User: The target is a bacterial DUF1851 domain-containing protein: MGITLQAFVDTFEPGLRLRRADPGKIAQYQPYLPDSLLELWRQHGFGVYGDGLIQIVDPDDYRDNLWDWLMRDEDMSRLPIAISAFGDIFYYRKLSDAGDEDVCYLDPHTSEGGVLVWSLTQFFNEWCCNQDVRSDFFRQAQFEKTVKGAGILHEGQMYFFVPALRLGGGLVTNIERGAAAPHLHFLLELTQQV
The starting design is a 92-residue minibinder: MSVYEKFSKKSSIVDQILYYFVFVVSKVKDKKEREKLIEMAEKISNEEDEIEGLEKLIKEAKEAIKEHPELRKILKAMIEFIEAQLEWLKEQ

Predicted starting complex, target first:
């Protein structure tokens, strides 16, 4: 018998070094996040999935980044749940006490964002698992090249562009890997200089 | 070759992070002070030891905050990023 998000786990193979959430972490986020995500945290945990194409994140590590990017103070109705290899932030929104919800993204390179799907289960089991989404949104071909050149991602890392895409980097391709949360904060401050 | 092109073509992580530093300090309005900061970045780019280069850059970024408080937020974010990168490099 699988977990609610089993299709995601079957498509994005769990890494060997995941960190399962302890009961304190579960209790901390239970009022704000769906039971299906908490089940994933208990059974598999935070870290690298799909060879690093996506990471399941502890919201404590990224929520300040998210709230700063959204120009908000603390807002537990908006919590980061995953990041892509290139630093897209995926976040969950609790829209009502009646169960209305969605999953959004924030692209740190363009400052674009928006609603992707209208449920957390749909995000992981359908949207992430869609082959066109993996090819285009997750940039799977570029990801595979980057693993060969810059190495594998460890938990908490992302690939970043030099120069940053916002400064005209891009198709040519000094891509490095490094600490995701500090780099995302730096990219935010960079948006305020251009 | 512009300063931006010089740093963008170098392969070391120090030189690539120095590209960001030069971009940030290019906003300094005083031409003489701006050129001083860019010359310091070029001196750091000659450092062969990546860890020592990044440590020097942290020091210079901290000094730049004192002289240019309008750059405090972005230079602090840069310092935090460099510090995280240093931690990773020292573990290798």
């Amino acid at each position: 018998m699988g977990i609610t998000l089993q299709a995601f786990v079957d498509t994005f193979e769990p890494g060997l070094r995941l960190r399962r959430a302890d009961p304190g972490k579960i209790a901390q986020y239970q009022p704000y996040l769906p039971d299906s995500l908490l089940e994933l945290w208990r059974q598999h945990g935070f870290g690298v999935y799909g060879d690093g194409l996506i990471q399941i994140v502890d919201p404590d590590d990224y929520r300040d980044n998210l709230w700063d990017w959204l120009m908000r103070d603390e807002d537990m109705s908006r919590l980061p749940i995953a990041i892509s290899a290139f630093g897209d932030i995926f976040y969950y929104r609790k829209l009502s006490d009646a169960g209305d919800e969605d999953v959004c993204y924030l692209d740190p390179h363009t400052s674009e964002g928006g609603v992707l799907v209208w449920s957390l289960t749909q995000f992981f089991n359908e949207w992430c698992c869609n082959q066109d989404v993996r090819s285009d949104f997750f940039r799977q071909a570029q990801f595979e090249k980057t693993v060969k050149g810059a190495g594998i991602l460890h938990e908490g890392q992302m690939y970043f562009f030099v120069p940053a895409l916002r400064l005209g980097g891009g198709l040519v391709t000094n891509i490095e890997r490094g600490a995701a949360a500090p780099h995302l904060h730096f990219l935010l401050e960079l948006t305020q200089q251009v | 070759m512009s300063v931006y092109e010089k740093f963008s073509k170098k392969s070391s992580i120090v030189d690539q992070i120095l590209y960001y530093f030069v971009f940030v300090v290019s906003k300094v309005k005083d031409k003489k002070e701006r050129e001083k900061l860019i010359e310091m970045a070029e001196k750091i780019s000659n450092e062969e030891d990546e860890i020592e280069g990044l440590e020097k850059l942290i020091k210079e970024a901290k000094e730049a905050i004192k002289e240019h408080p309008e750059l405090r937020k972005i230079l602090k974010a840069m310092i935090e990023f460099i510090e995280a990168q240093l931690e990773w490099l020292k573990e290798q």
Where do they meet?

Advisor: Mainly along two binder helices. Helix 2 lays Ile13, Gln16, Tyr19, Tyr20 and Phe23 across a target surface that includes Phe160 through Ala164, Leu167 and Asn174. Helix 5 sets Ile74, Ala77, Met78 and Phe81 against the target helix bearing Pro182, Phe186 and Glu189. All structures and binding outcomes here are computed, not measured.

User: Suppose Phe81Trp goes into the binder. What happens to binding?

Advisor: It would likely improve, making this design the reference, the best so far and the base for further replacements. Trp81 keeps the phenylalanine's contacts with the target's Phe160, Pro182 and His183, and adds Phe186. The larger ring probably fills this mostly nonpolar hollow better, though the pose also shifts.

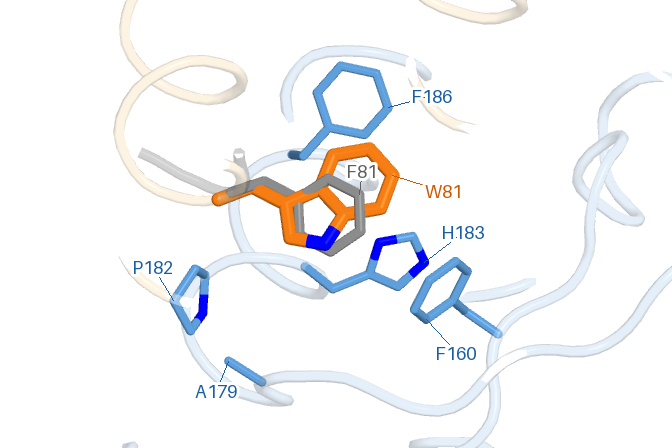
Phe81Trp near the target's Phe160, Pro182, His183 and Phe186, with the old side chain gray, the new one orange and target residues blue. These views use one predicted model apiece and draw its polar contacts as dashes; the text counts only contacts that most of the models share.

User: Say what Ala77Asn does to the interaction.

Advisor: It is predicted to loosen it greatly, so Ala77 stays. The alanine in helix 5 nestles against the target's His185, Phe186 and Glu189, whereas with asparagine no reliable complex emerges. A larger, polar side chain probably cannot fit where the helices come this close.

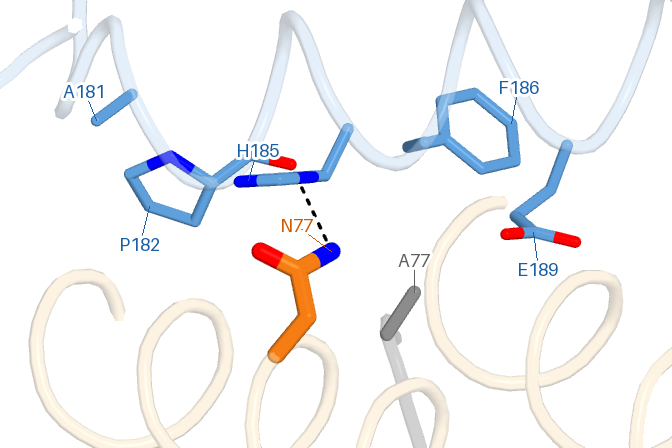
Ala77Asn beside the target's His185, Phe186 and Glu189.

User: What is the expected outcome of Tyr20Gly/Glu80Asp relative to the reference?

Advisor: Binding is likely impaired, and the reference stands. Tyr20 hydrogen-bonds to the target's Phe161 backbone and rests against Val162, Phe186 and Leu190; glycine makes no lasting contact, and the pose moves. Glu80 only grazes the target's Pro182 and His185, and aspartate just Pro182. Losing the tyrosine seems the likelier cause, but the two are not separated.

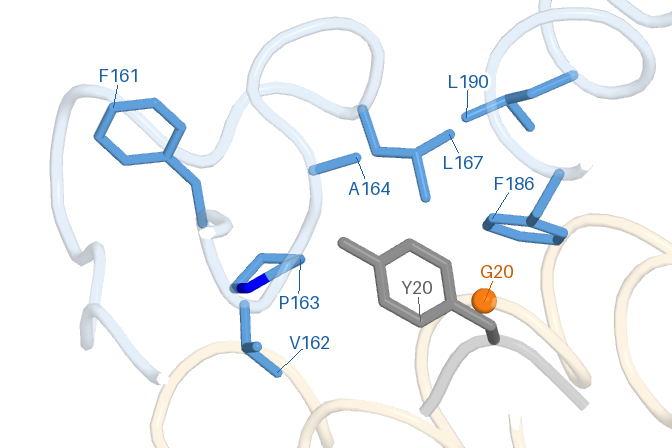
Tyr20Gly with the target's Phe161, Val162, Phe186 and Leu190.

User: Would Lys10Gln be worth keeping?

Advisor: Not especially; predicted binding barely changes, so Lys10 remains. This helix 1 residue loses a backbone hydrogen bond to the target's Asn174, while the binder's Ile13 picks up the target's Glu176. The lost bond appears dispensable.

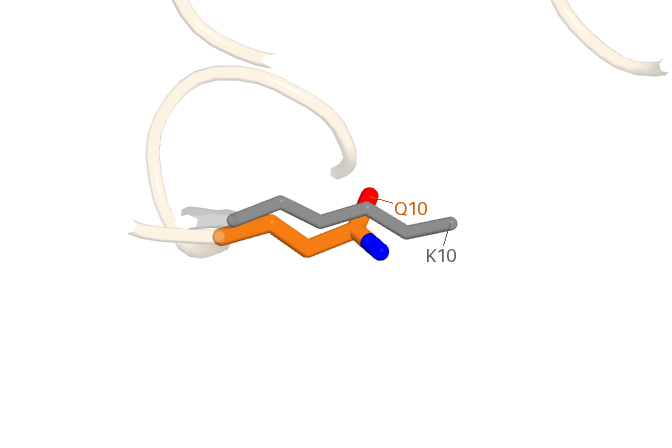
Lys10Gln, with no target residue close enough to be drawn.

User: Suppose we introduce Ser11Lys/Gln85Met. How does binding respond?

Advisor: It would likely improve, and this becomes the reference. In the binder's loop, Ser11 brushes the target's Glu176, and lysine brushes Asn174 too. In helix 5, Gln85's hydrogen bond to the target's Ala179 backbone gives way to methionine lying against Gly178. The pose shifts, bringing the binder's Trp88 onto the target's His154. A positive charge near Glu176 could help, as could a flexible nonpolar chain over glycine, but neither can be credited alone.

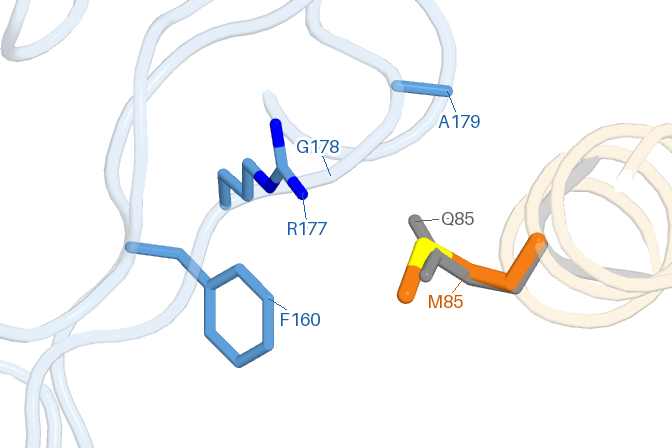
Gln85Met near the target's Arg177, Gly178 and Ala179.

User: What does Ile74Lys/Glu80Trp/Ala84Val do to the interaction?

Advisor: The prediction is a much looser interaction, so all three are dropped. Ile74 sits among the target's Phe186, Glu189, Leu190 and Gln193, while Glu80 and Ala84 only skim the area around Pro182. The variant has no dependable placement. Burying a charge at 74 is a plausible cause, though added bulk at 80 or 84 may contribute.

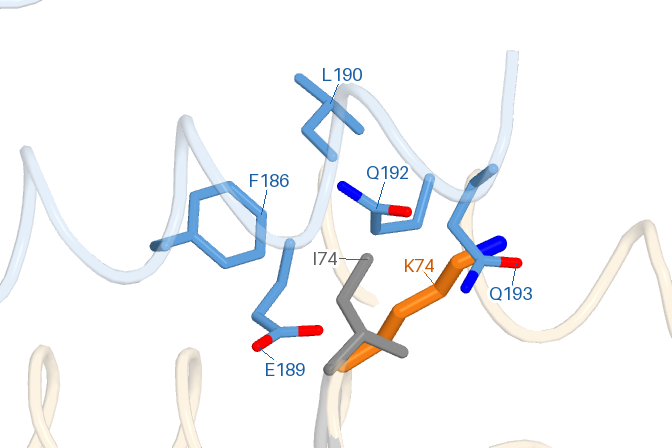
Ile74Lys, laid onto the earlier design's pose, among the target's Phe186, Glu189, Leu190 and Gln193.

User: Report the expected outcome of Tyr19Ile/Phe23Tyr.

Advisor: Likely comparable to the reference, which is kept. In helix 2, Ile19 retains the target's Val162 but gives up Pro163, and Tyr23 meets Leu167 and Leu190 just as phenylalanine does. Most of the nonpolar contact survives, which may explain the tolerance.

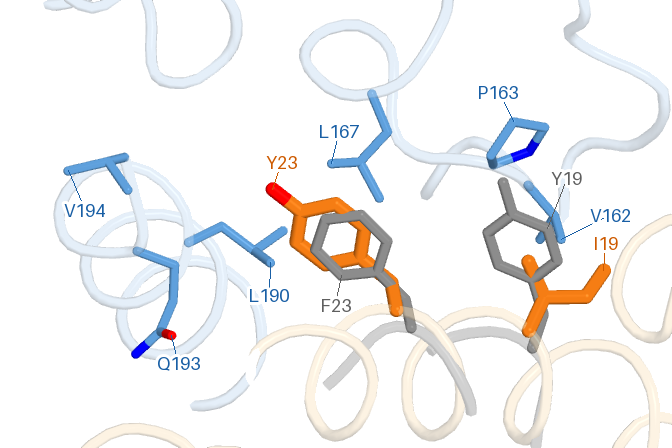
Tyr19Ile/Phe23Tyr with the target's Val162, Pro163, Leu167 and Leu190.

User: If Phe23Leu/Met85Val were adopted, would it be worth keeping?

Advisor: No, predicted binding declines sharply. Phe23 covers the target's Leu167 and Leu190, and Met85 covers Gly178, but the variant cannot be positioned with confidence. Both new side chains are smaller and may fall short of their partners, and valine suits a helix less well. Either replacement could be responsible.

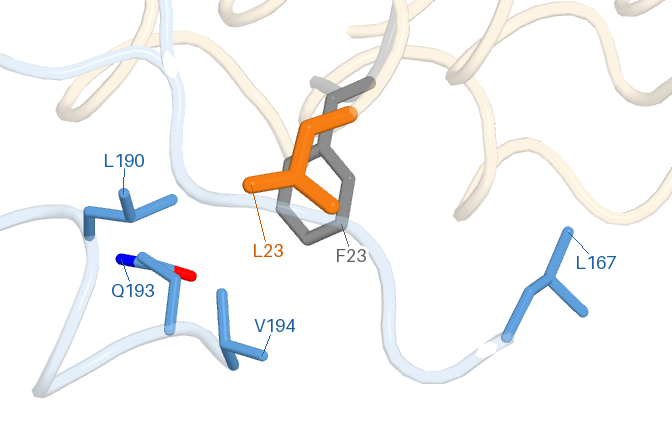
Phe23Leu near the target's Leu167 and Leu190.

User: Suppose Ala84Tyr is introduced. What then?

Advisor: Binding would probably weaken a great deal, so Ala84 is retained. Alanine only just reaches the target's Ala179 and Pro182, while tyrosine presses on both, and the binder's Trp88 loses the target's His154. The ring may wedge this end of helix 5 away. That would fit the round containing valine here, and suggests that extra contact need not help.

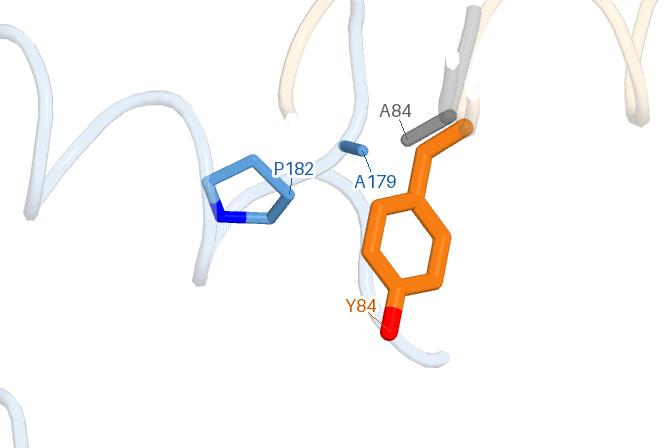
Ala84Tyr beside the target's Ala179 and Pro182.

User: Say what Trp81Tyr does to the interaction.

Advisor: It is expected to loosen it severely, so Trp81 stays. Tryptophan lies against the target's Phe160, Pro182, His183 and Phe186; tyrosine yields no trustworthy pose. Size alone cannot explain this, since phenylalanine is accommodated. Tyrosine's hydroxyl may point into a spot with no room or hydrogen-bond partner for it.

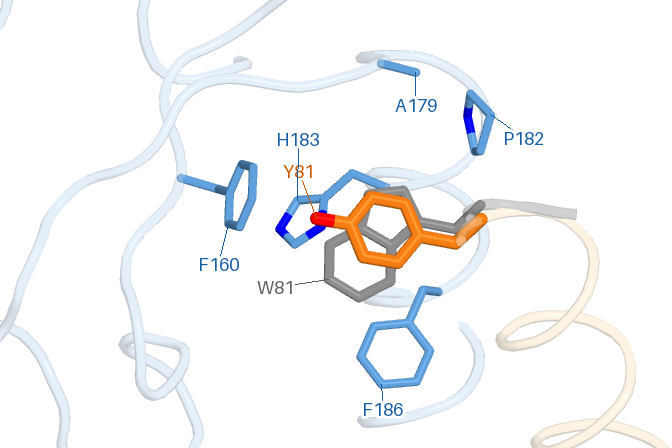
Trp81Tyr among the target's Phe160, Pro182, His183 and Phe186.

User: How is Ser8Ala/Tyr19Ile/Lys73Arg expected to compare with the reference?

Advisor: Binding is likely much improved, and this is the new reference. In helix 1, Ser8's backbone hydrogen bond to the target's Asn174 is exchanged for alanine touching Thr173. Ile19 holds the target's Val162 and Pro163, as tyrosine does. Lys73 in helix 5 merely leans on the target's Glu189, whereas arginine also forms a salt bridge. Elsewhere, the binder's Gln16 gains a hydrogen bond to Asn174, and Tyr20 adds packing with Phe161 and Pro163, though Trp81 loses Phe186.

The salt bridge is an attractive explanation, particularly as the earlier round containing Tyr19Ile changes little, but no variant isolates it.

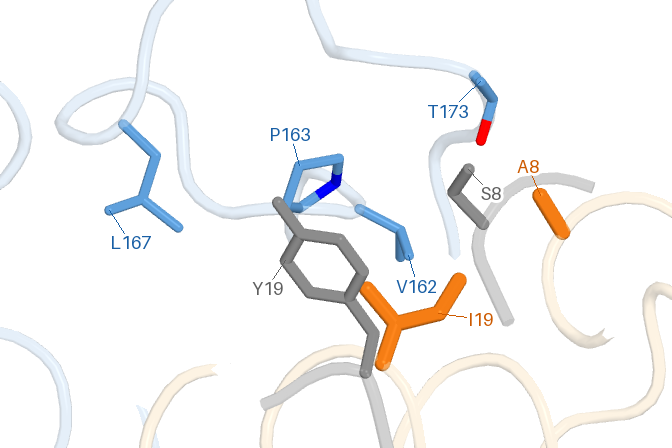
Ser8Ala and Tyr19Ile with the target's Val162, Pro163 and Thr173.

User: Would Glu33Tyr be worth adopting?

Advisor: No, modelled binding declines, and Glu33 stays. Neither side chain at this helix 3 position makes sustained contact with the target, so the contacts do not explain the loss.

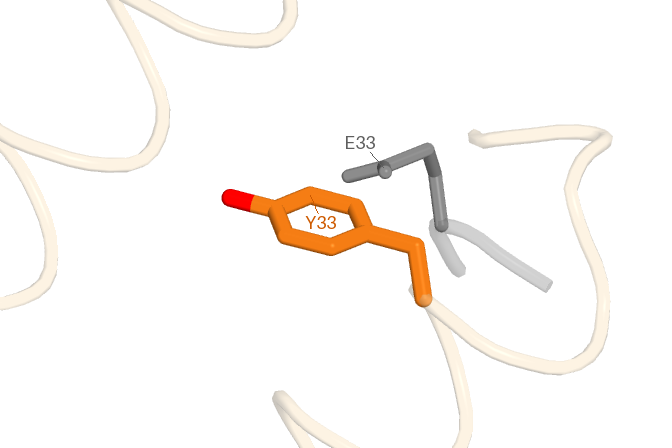
Glu33Tyr, with no target residue near enough to be shown.

User: Suppose the binder takes Ser12Asn/Tyr20Asn/Met78Leu. What happens?

Advisor: Binding would probably weaken greatly, so the reference is unchanged. Tyr20 by now touches the target's Phe160 through Ala164, His183 and Phe186, hydrogen-bonding to the backbones of Phe161 and Ala164. Asparagine keeps only Phe186. Binder residue 78 meets Phe186 either way, and loop residue 12 has no persistent contact. As in the glycine round, suspicion falls on losing the tyrosine, though the other replacements may share the blame.

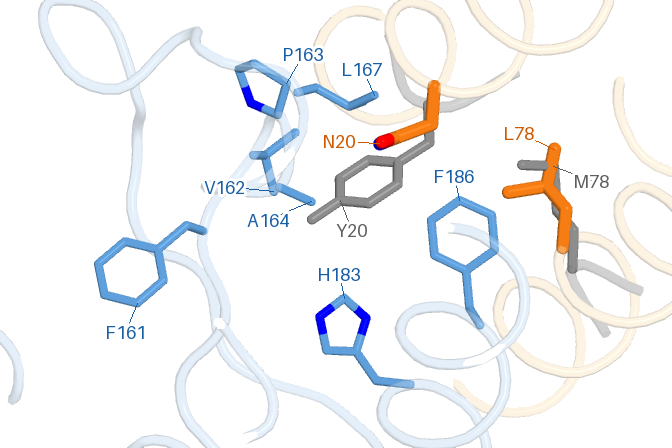
Tyr20Asn and Met78Leu with the target's Phe161, Ala164, His183 and Phe186.

User: What does Ser12Asn/Val24Ile do to the interaction?

Advisor: It is predicted to loosen it greatly, and neither is carried forward. Residue 12 again stays clear of the target, and residue 24 in helix 2 touches the target's Phe186 before and after. However, the binder's Tyr20 loses Phe161 and His183, and Ile13 loses Phe160. The extra methyl group may nudge helix 2 out of place, but Ser12Asn appears in both this round and the previous one and could itself disturb the loop.

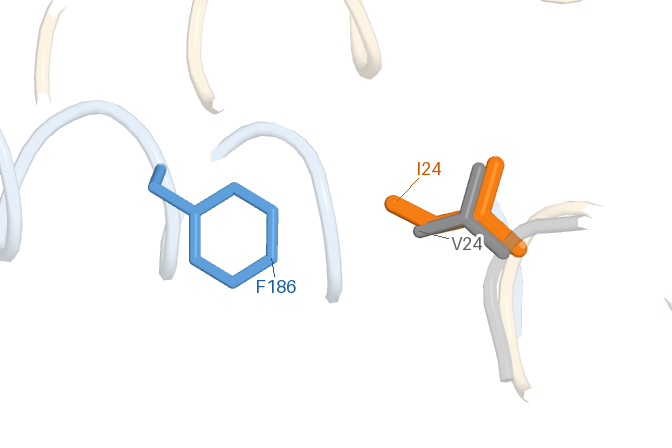
Val24Ile beside the target's Phe186.

User: Report the expected outcome of Val24Ala/Arg73Ile/Met78Leu.

Advisor: Likely far weaker than the reference, which stands. Val24 and Met78 both rest on the target's Phe186, and Arg73 pairs with Glu189; the variant gives no credible complex. Isoleucine cannot form that salt bridge, and alanine and leucine may fit less snugly around Phe186, but their shares are unknown.

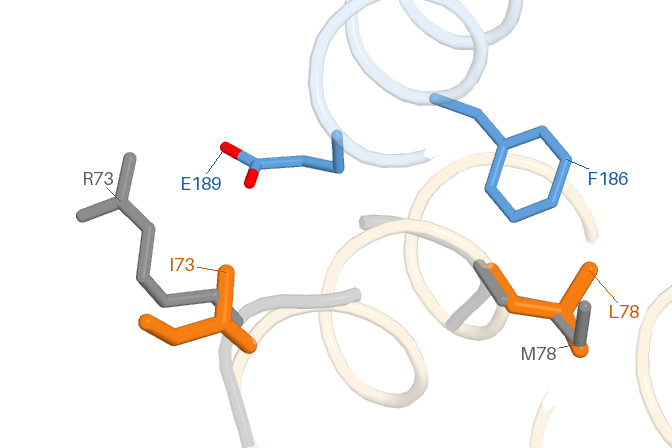
Arg73Ile and Met78Leu with the target's Phe186 and Glu189.

User: Which design is best overall?

Advisor: The one carrying Ser8Ala/Ser11Lys/Tyr19Ile/Lys73Arg/Phe81Trp/Gln85Met. Its interface is confidently modelled, and it is predicted to bind far better than the start.
Its sequence is: MSVYEKFAKKKSIVDQILIYFVFVVSKVKDKKEREKLIEMAEKISNEEDEIEGLEKLIKEAKEAIKEHPELRRILKAMIEWIEAMLEWLKEQ

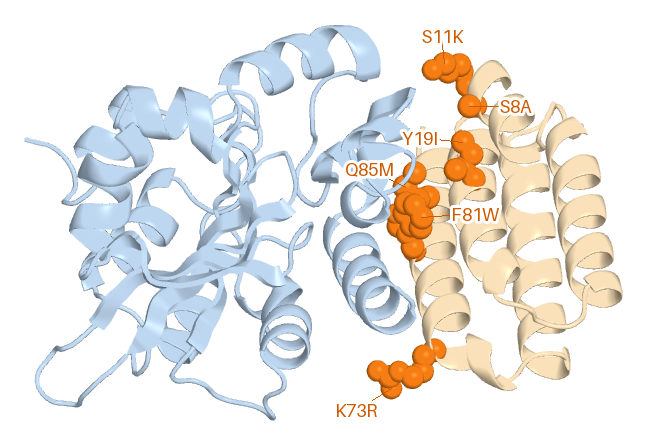
The whole final complex, with the target pale blue, the binder pale orange and side chains that differ from the start as orange spheres.

User: So what does this target want from a binder?

Advisor: The predictions favor close nonpolar packing around the target's Phe160 and Phe186, supported by a few polar links. The clearest single-replacement evidence is in binder helix 5: tryptophan at 81, ahead of phenylalanine and far ahead of tyrosine, with small alanines at 77 and 84.

Combined replacements and modelled contacts suggest the rest. They favor tyrosine at 20, which both packs and hydrogen-bonds to the target's backbone, and Val24, Ile74 and Met78 around Phe186. An aromatic ring at 23 suits the target's Leu167, and isoleucine serves at 19. The best design also has Arg73 pairing with the target's Glu189, Met85 over Gly178, Gln16 bonding to Asn174, and Ala8 and Lys11 at Thr173.

The predictions argue against asparagine at 77, tyrosine at 81 or 84 and, less certainly, shrinking residue 20, putting a charge at 74 or reshaping the side chains around Phe186. Even positions away from the interface call for care, as Glu33Tyr suggests.